# Design review: a minibinder for Mitochondria-eating protein from Braconidae

Target: MSWRIADSIQSARIREALYILSGPVIDINESNSCQLSNEIELCMRRQLATNGFESGTRDVCLRVMSQLLNTLYDYSCISECKQLRTYALASSRLAWTCLANEPPLVLDTIQPSQMYMEFRRDVHTRHPASPNPEGNRIVGVVWPGLRQGNLQGASLYRAVVLTA

Starting binder: GDKAESFELMLKELVKGSSSEEAKKVFADQFKDVKKLPKGSKKVRKELAEVLEGPADVFDSIKDPKEKEMLLVALLLILSDYDQ

Structure prediction before any mutation:
């Protein structure tokens, strides 16, 4: 939730800035438009990391908690647990800081559509409790990793995975 | 299915800690590679540490097993992209 919502809010703020400066139509296929959009995006990421941090992370946290309560409705423990709200804010702050970084840092986890991935030593660490600690098929994620730039970028923090 | 098994194994790892200090220790090795982070690494490292403490704090705050299970589902949903 936190990364997806943080990316959504940051992208919306960048898109609004582009709209204000360049009007309602931005042609991302044109080389000149791409150069201007890149310059504005870079400037906006710096503002998001500094002056936009407190309002942005508040907005992410509120949306994360709202979406969580809609997903897990009828569970009063979700709305009443202060530690969960503190964790949601911490997660929102981390996601915001990572996405506003130069270059962005992205969360490396198993997507719902990619349940079985091949083990890669450069971006994964095997957990000792794996069904086969020397296996090459990922059957679970114990903790997500952190990648630089995008999911093809350098691993700054390898995901801890279960292998079979 | 397999997402349920992965989630259950993560919950069991958190439970094995039995305390917030043990849970922090379980994740400590993952944290030490954070030292290689780019510009802004100090802030990212601090914020990551705060996130890594959260699961144990939530787990220790609740005694009801059903509520624990639901709160641990919430922890995974908050951090991960499993939700669509």
């Amino acid at each position: 939730m936190s990364w997806r919502i943080a990316d959504s809010i940051q992208s919306a703020r960048i898109r609004e800035a582009l709209y204000i400066l360049s009007g309602p139509v931005i042609d991302i296929n044109e080389s000149n438009s791409c150069q201007l959009s890149n310059e504005i995006e870079l400037c906006m990421r710096r503002q998001l990391a500094t002056n936009g941090f407190e309002s942005g992370t508040r907005d992410v946290c509120l949306r994360v908690m709202s979406q969580l309560l809609n997903t897990l409705y009828d569970y009063s423990c979700i709305s009443e647990c202060k530690q969960l709200r503190t964790y949601a804010l911490a997660s929102s702050r981390l996601a915001w800081t990572c996405l506003a970084n130069e270059p962005p840092l992205v969360l490396d986890t198993i997507q719902p559509s990619q349940m079985y991935m091949e083990f890669r030593r450069d971006v994964h660490t095997r957990h000792p409790a794996s069904p086969n600690p020397e296996g090459n098929r990922i059957v679970g994620v114990v903790w997500p990793g952190l990648r630089q730039g995008n999911l093809q970028g350098a691993s700054l923090y390898r995901a801890v995975v279960l292998t079979a | 299915g397999d997402k349920a098994e992965s989630f259950e194994l993560m919950l069991k790892e958190l439970v094995k800690g039995s305390s917030s200090e043990e849970a922090k220790k379980v994740f400590a090795d993952q944290f030490k590679d954070v030292k290689k982070l780019p510009k802004g690494s100090k802030k990212v490292r601090k914020e990551l540490a705060e996130v890594l403490e959260g699961p144990a704090d939530v787990f220790d705050s609740i005694k009801d097993p059903k509520e624990k299970e639901m709160l641990l589902v919430a922890l995974l949903l908050i951090l991960s992209d499993y939700d669509q």

Nothing here is measured: every structure and every effect on binding is a prediction.

## Helices 3 and 4 and their flanking contacts

The first design is Q30H+E47D+I78L. Binder Q30 hydrogen-bonds to target Y157, and E47 to target T97. Binder I78 sits among target V64, L68, L84, Y87 and A88, its backbone bonded to S2. In the model, these mutations render the binder far less sticky than the template, the best design so far and here the starting binder. No reliable pose emerges, so the loss cannot be traced to one site.

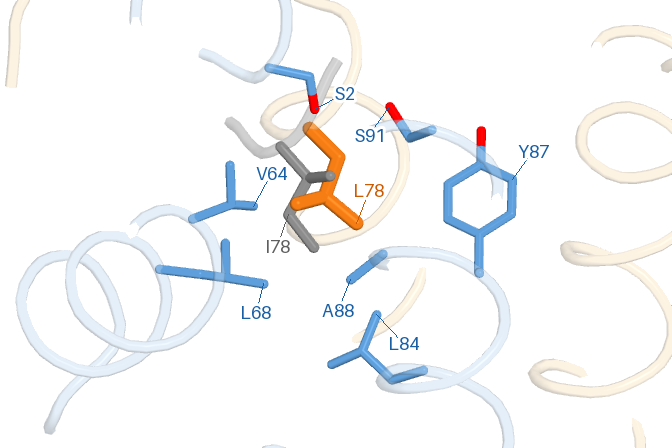
I78L is shown near target V64, L68, L84 and Y87, with the old side chain gray, the new one orange and target residues blue. Dashes in these pictures mark polar contacts in a single prediction; some don't hold up in repeat predictions, and the text doesn't count them.

In K3Q+V73L+L79I, the original binder residues touch target P112, L72 and W143, respectively. Carrying these mutations, the binder is predicted to bind much like the template, which stays. Q3 keeps target P112, L73 only grazes L72, and I79 reaches P144 as well as W143. These small shifts may be unimportant or may cancel.

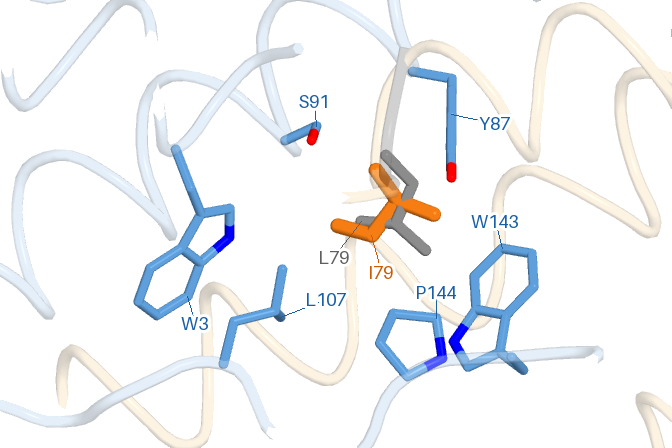
L79I is shown with target W3, W143 and P144.

L9I+E47I+L71Q alters binder L9, against target L162; E47, along target R93, L94 and T97; and L71, among target C77, I78, C81 and L84. This variant is expected to show far weaker binding than the template. Its pose is uncertain. Isoleucine cannot supply the glutamate's hydrogen bond, and glutamine brings a polar group to a greasy patch, so either could contribute.

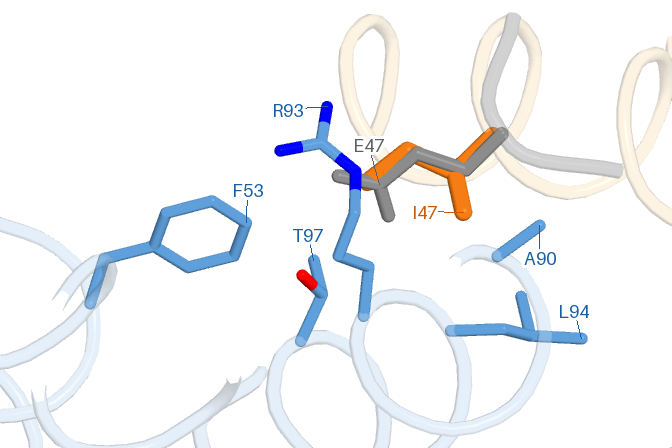
E47I is shown with target R93, L94 and T97.

P38L+E47D+V73A changes a binder loop proline touching target L156, the glutamate bonded to target T97, and a valine against target L72. Evaluated computationally, the combination hurts binding. Again there is no dependable pose. Every design that replaces binder E47 fares poorly, suggesting that its reach and carboxylate both matter, though it is never changed alone.

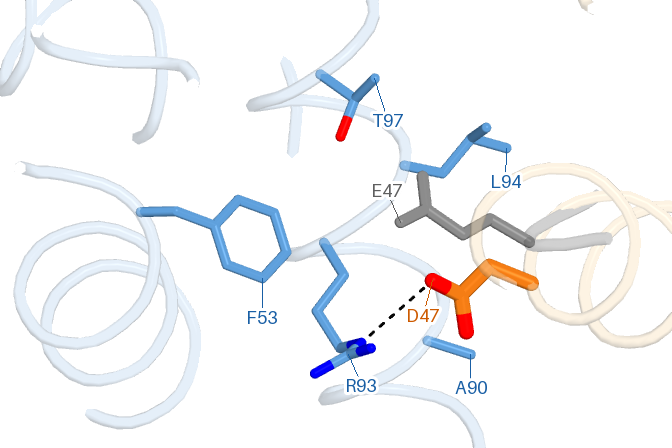
E47D is shown with target F53, R93, L94 and T97.

L75E+I78V+D83E involves binder L75, against target L84 and Y87; I78, in its hydrophobic pocket; and D83, salt-bridged to target R4. With these mutations built in, the target is expected to find the binder a looser partner. E75 touches target W143 instead, V78 keeps its bonds to S2 but otherwise touches only L68, and E83 hardly reaches R4. An underfilled pocket and a charge among nonpolar residues are plausible costs.

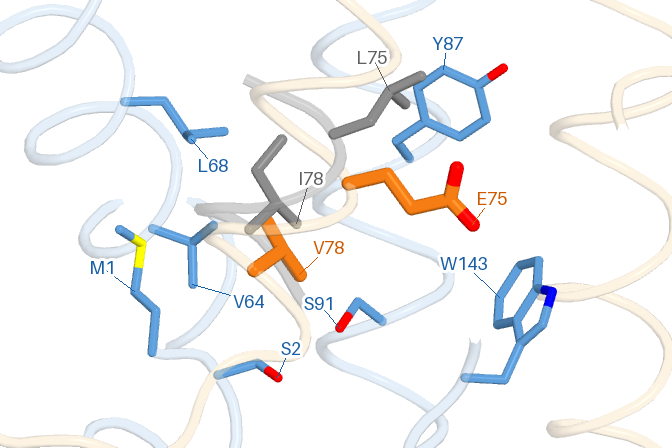
I78V and L75E are shown with target S2, L68, Y87 and W143.

## Helix 1 and the target's strands

S6T+Q30L+K43E replaces binder S6, bonded to the backbone of target V141; Q30, bonded to target Y157; and K43, against target F53 and T97. The model expects binding to fall. The pose is too uncertain to explain why, although leucine cannot form a side-chain hydrogen bond and K43E reverses a charge.

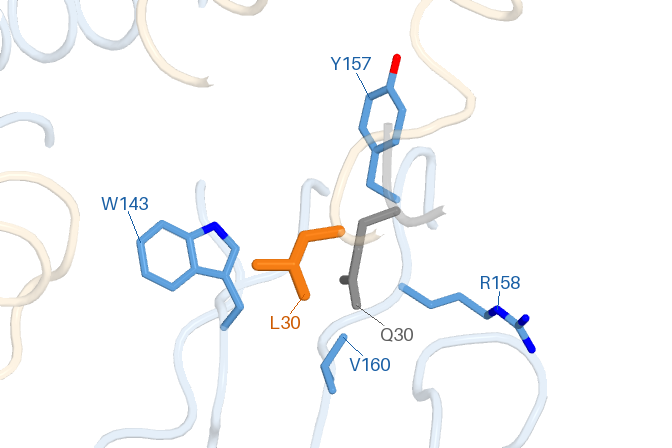
Q30L is shown with target Y157, R158 and V160.

In D2E+M10V, binder D2 starts out hydrogen-bonded to target Y116, while M10 only brushes target V142 and W143. The pair renders the binder stickier in the prediction and becomes the template. E2 has no persistent contact in this model, but V10 settles against target G140, V142 and L162. Binder L9, E13 and L14 gain contacts with target V139, L162 and V142, respectively. The compact valine may let helix 1 lie closer to the strands.

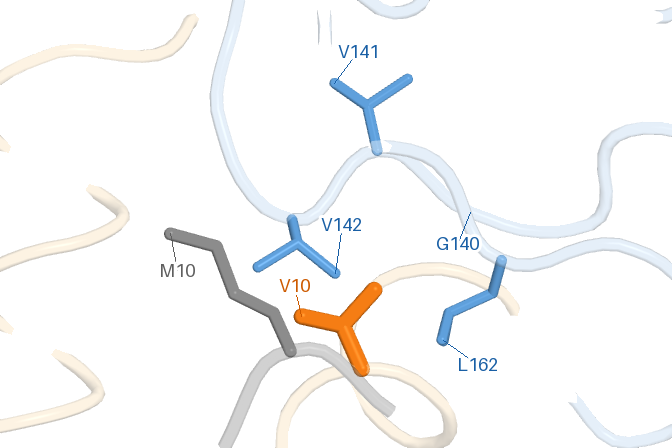
M10V is shown with target G140, V142 and L162, the old binder laid onto the new pose.

## Around target L162 and W143

E13I+L75I+L79I changes binder E13, against target L162; L75, against target Y87; and L79, touching target W3, W143 and P144. Carrying all three, the binder is predicted to bind better, and this becomes the template. I13 adds target A129, I75 adds W143, and I79 gives up W3. Binder D81 and D83 also gain hydrogen bonds to target T109 and M1. L79I was part of a neutral design earlier, so the likelier contributors are I75 and I13, the latter replacing a charge beside a leucine.

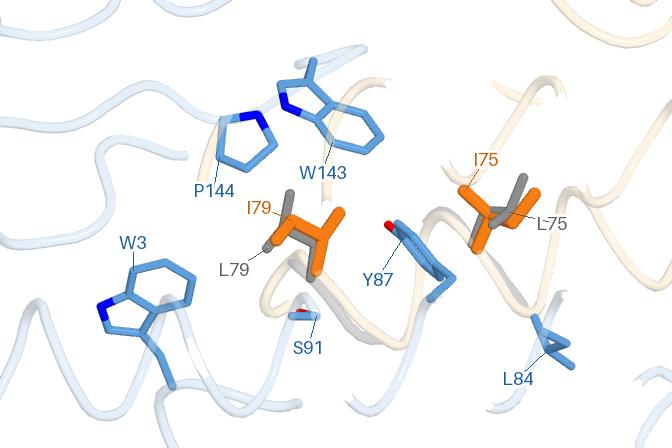
L79I and L75I are shown with target Y87, W143 and P144.

In V26F+L52F+M70P, binder V26 barely reaches target H127, L52 touches target W143 and Y157, and M70 lies against target L72 and Y75. This variant is predicted to show far stronger binding, and it takes over as the template. F26 covers target V142, W143 and V160, F52 keeps the leucine's partners, and P70 meets target Y75 and C77. The ring at 26 offers the clearest explanation, filling hydrophobic space that valine could not reach, but no design separates the three mutations.

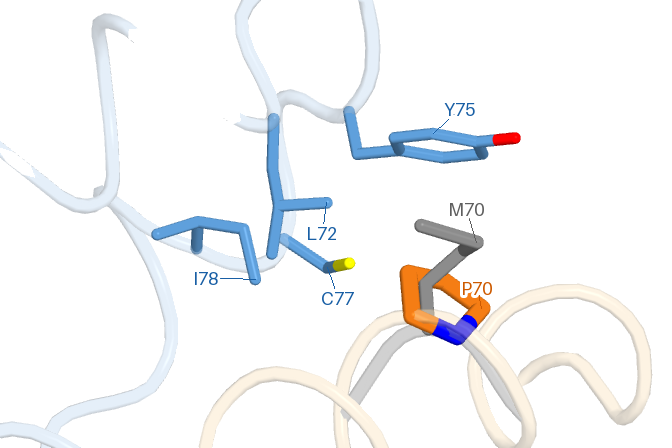
M70P is shown with target L72, Y75 and C77.

## Helix 4 and the binder's ends

K3S+Q30E+I78V alters binder K3, which grazes target I110; Q30, now against target V160; and I78, among target L68, L84, Y87 and A88. In the calculation, this set hurts binding. S3 has no lasting contact, and V78 trades target L84 for V64. E30 hydrogen-bonds to target Y157, but binder D33 loses its salt bridge to target R158, and F26 loses target W143. Those losses may outweigh the new bond.

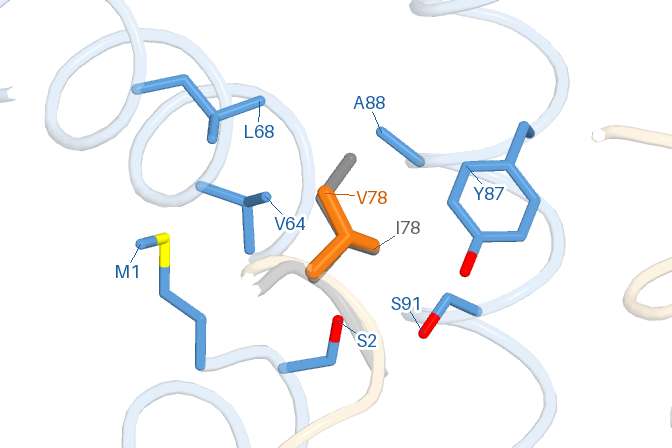
I78V is shown with target V64, L68, Y87 and A88.

L71F+A74L enlarges binder L71, against target C77 and C81, and A74, against target L68 and L84. The target is predicted to find this a looser partner than the template. F71 adds target L84, and L74 adds target L72, Y75 and I78. However, binder E67 and P70 lose target C77, and binder K35 loses its backbone bond to target L156. The extra bulk probably displaces an already snug helix.

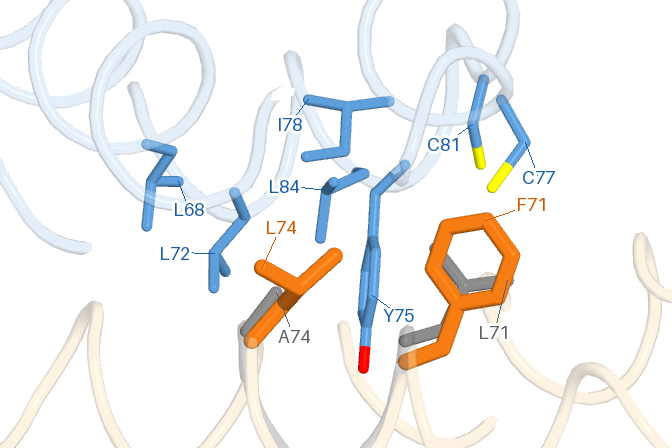
A74L and L71F are shown with target L68, Y75, C77 and L84.

K3E+L48F+S80L changes the lightly engaged binder K3; L48, against target L94 and Y157; and S80, backbone-bonded to target M1. The model expects binding to drop. E3 skims target Q111 and P112, F48 adds L146, and L80 keeps its backbone bond while reaching W143 and P144. Meanwhile binder D81 and D83 lose their hydrogen bonds to target T109 and M1, and V10 loses target G140. The added packing may come at the cost of the tail's polar contacts.

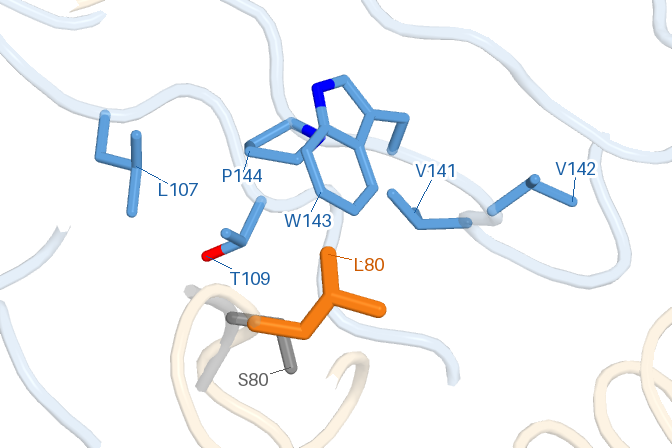
S80L is shown with target T109, W143 and P144.

In E2D+L76M+L77I, binder E2 touches target M115 in the template, L76 touches target W143, and L77 lies against target L68 with its backbone bonded to M1. These mutations render the binder no more or less sticky in the model, and the template stays. D2 makes no stable contact, M76 adds target V142, and I77 adds packing against M1, perhaps offsetting the renewed loss of those D81 and D83 bonds. Tolerance of aspartate at 2 hints that M10V drove the earlier gain.

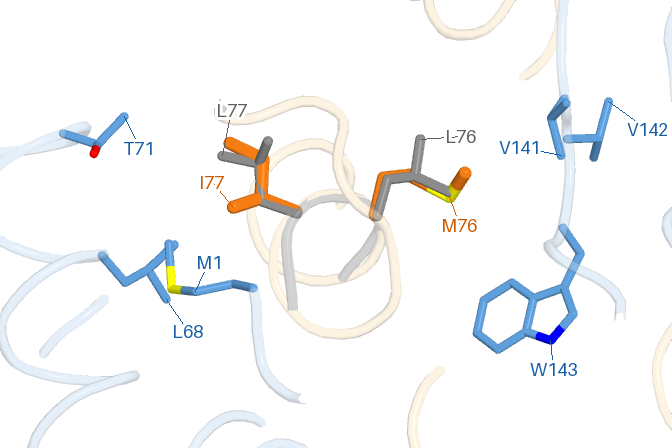
L77I and L76M are shown with target M1, L68, V142 and W143.

L9I+I75F+I78L replaces binder L9, against target V139 and L162; I75, against target Y87 and W143; and the pocket residue I78. Carrying these, the binder is predicted to bind far worse than the template. I9 loses target L162, F75 exchanges W143 for L84, and L78 loses L84 while gaining V64 and a backbone bond to S91. L9I and I78L each appeared in an earlier steep decline, suggesting that side-chain shape matters even at equal size.

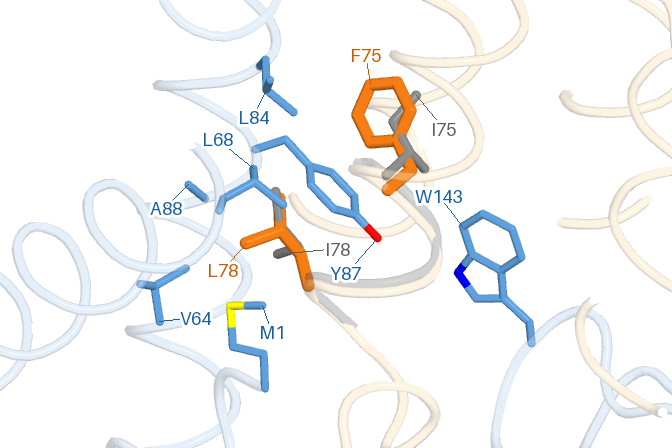
I78L and I75F are shown with target L68, L84, Y87 and W143.

## Beside target V160 and L105

Q30E+V44T changes binder Q30, against target V160, and V44, against target L105. This variant is predicted to show weaker binding than the template. E30 bonds to target Y157, while the more polar T44 only skims L94, T97 and L105. As in the other Q30E design, binder D33 loses target R158 and F26 loses target W143, which points to the glutamate disturbing helix 2. Binder K35 also loses its bond to target L156.

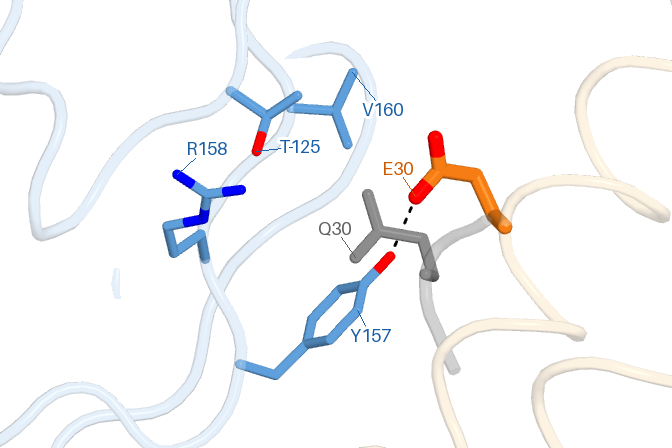
Q30E is shown with target Y157, R158 and V160.

## What the target wants

The best design carries D2E+M10V+E13I+V26F+L52F+M70P+L75I+L79I. It has a confidently modelled interface and is predicted to bind far better than the starting binder.

Final binder: GEKAESFELVLKILVKGSSSEEAKKFFADQFKDVKKLPKGSKKVRKELAEVFEGPADVFDSIKDPKEKEPLLVAILLIISDYDQ

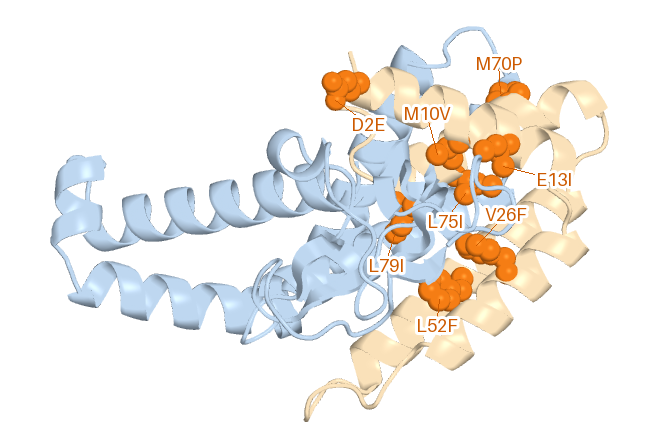
The final complex is shown with the target pale blue, the binder pale orange and the side chains that differ from the start as orange spheres.

The predictions favor hydrophobic coverage of target V142, W143, V160 and L162. On the binder, that means leucine at 9, compact valine at 10, isoleucine at 13, phenylalanine at 26 and 52, and isoleucine at 75. Against target L68, L84 and Y87, they favor isoleucine at binder 78 and a small alanine at 74, with proline at 70 and leucine at 71 nearby. Binder positions 2, 76, 77 and 79 appear to tolerate conservative changes.

The favored polar features are binder E47 bonded to target T97, a neutral Q30 alongside the salt bridge from binder D33 to target R158, and backbone bonds from binder 77, 78 and 80 to target M1 and S2.

The predictions argue against replacing binder L9, Q30, E47 or I78, putting polar groups at 44, 71 or 75, and adding bulk at 48, 71, 74, 75 or 80. All these mutations come in combinations, so the advice for any single position remains an inference.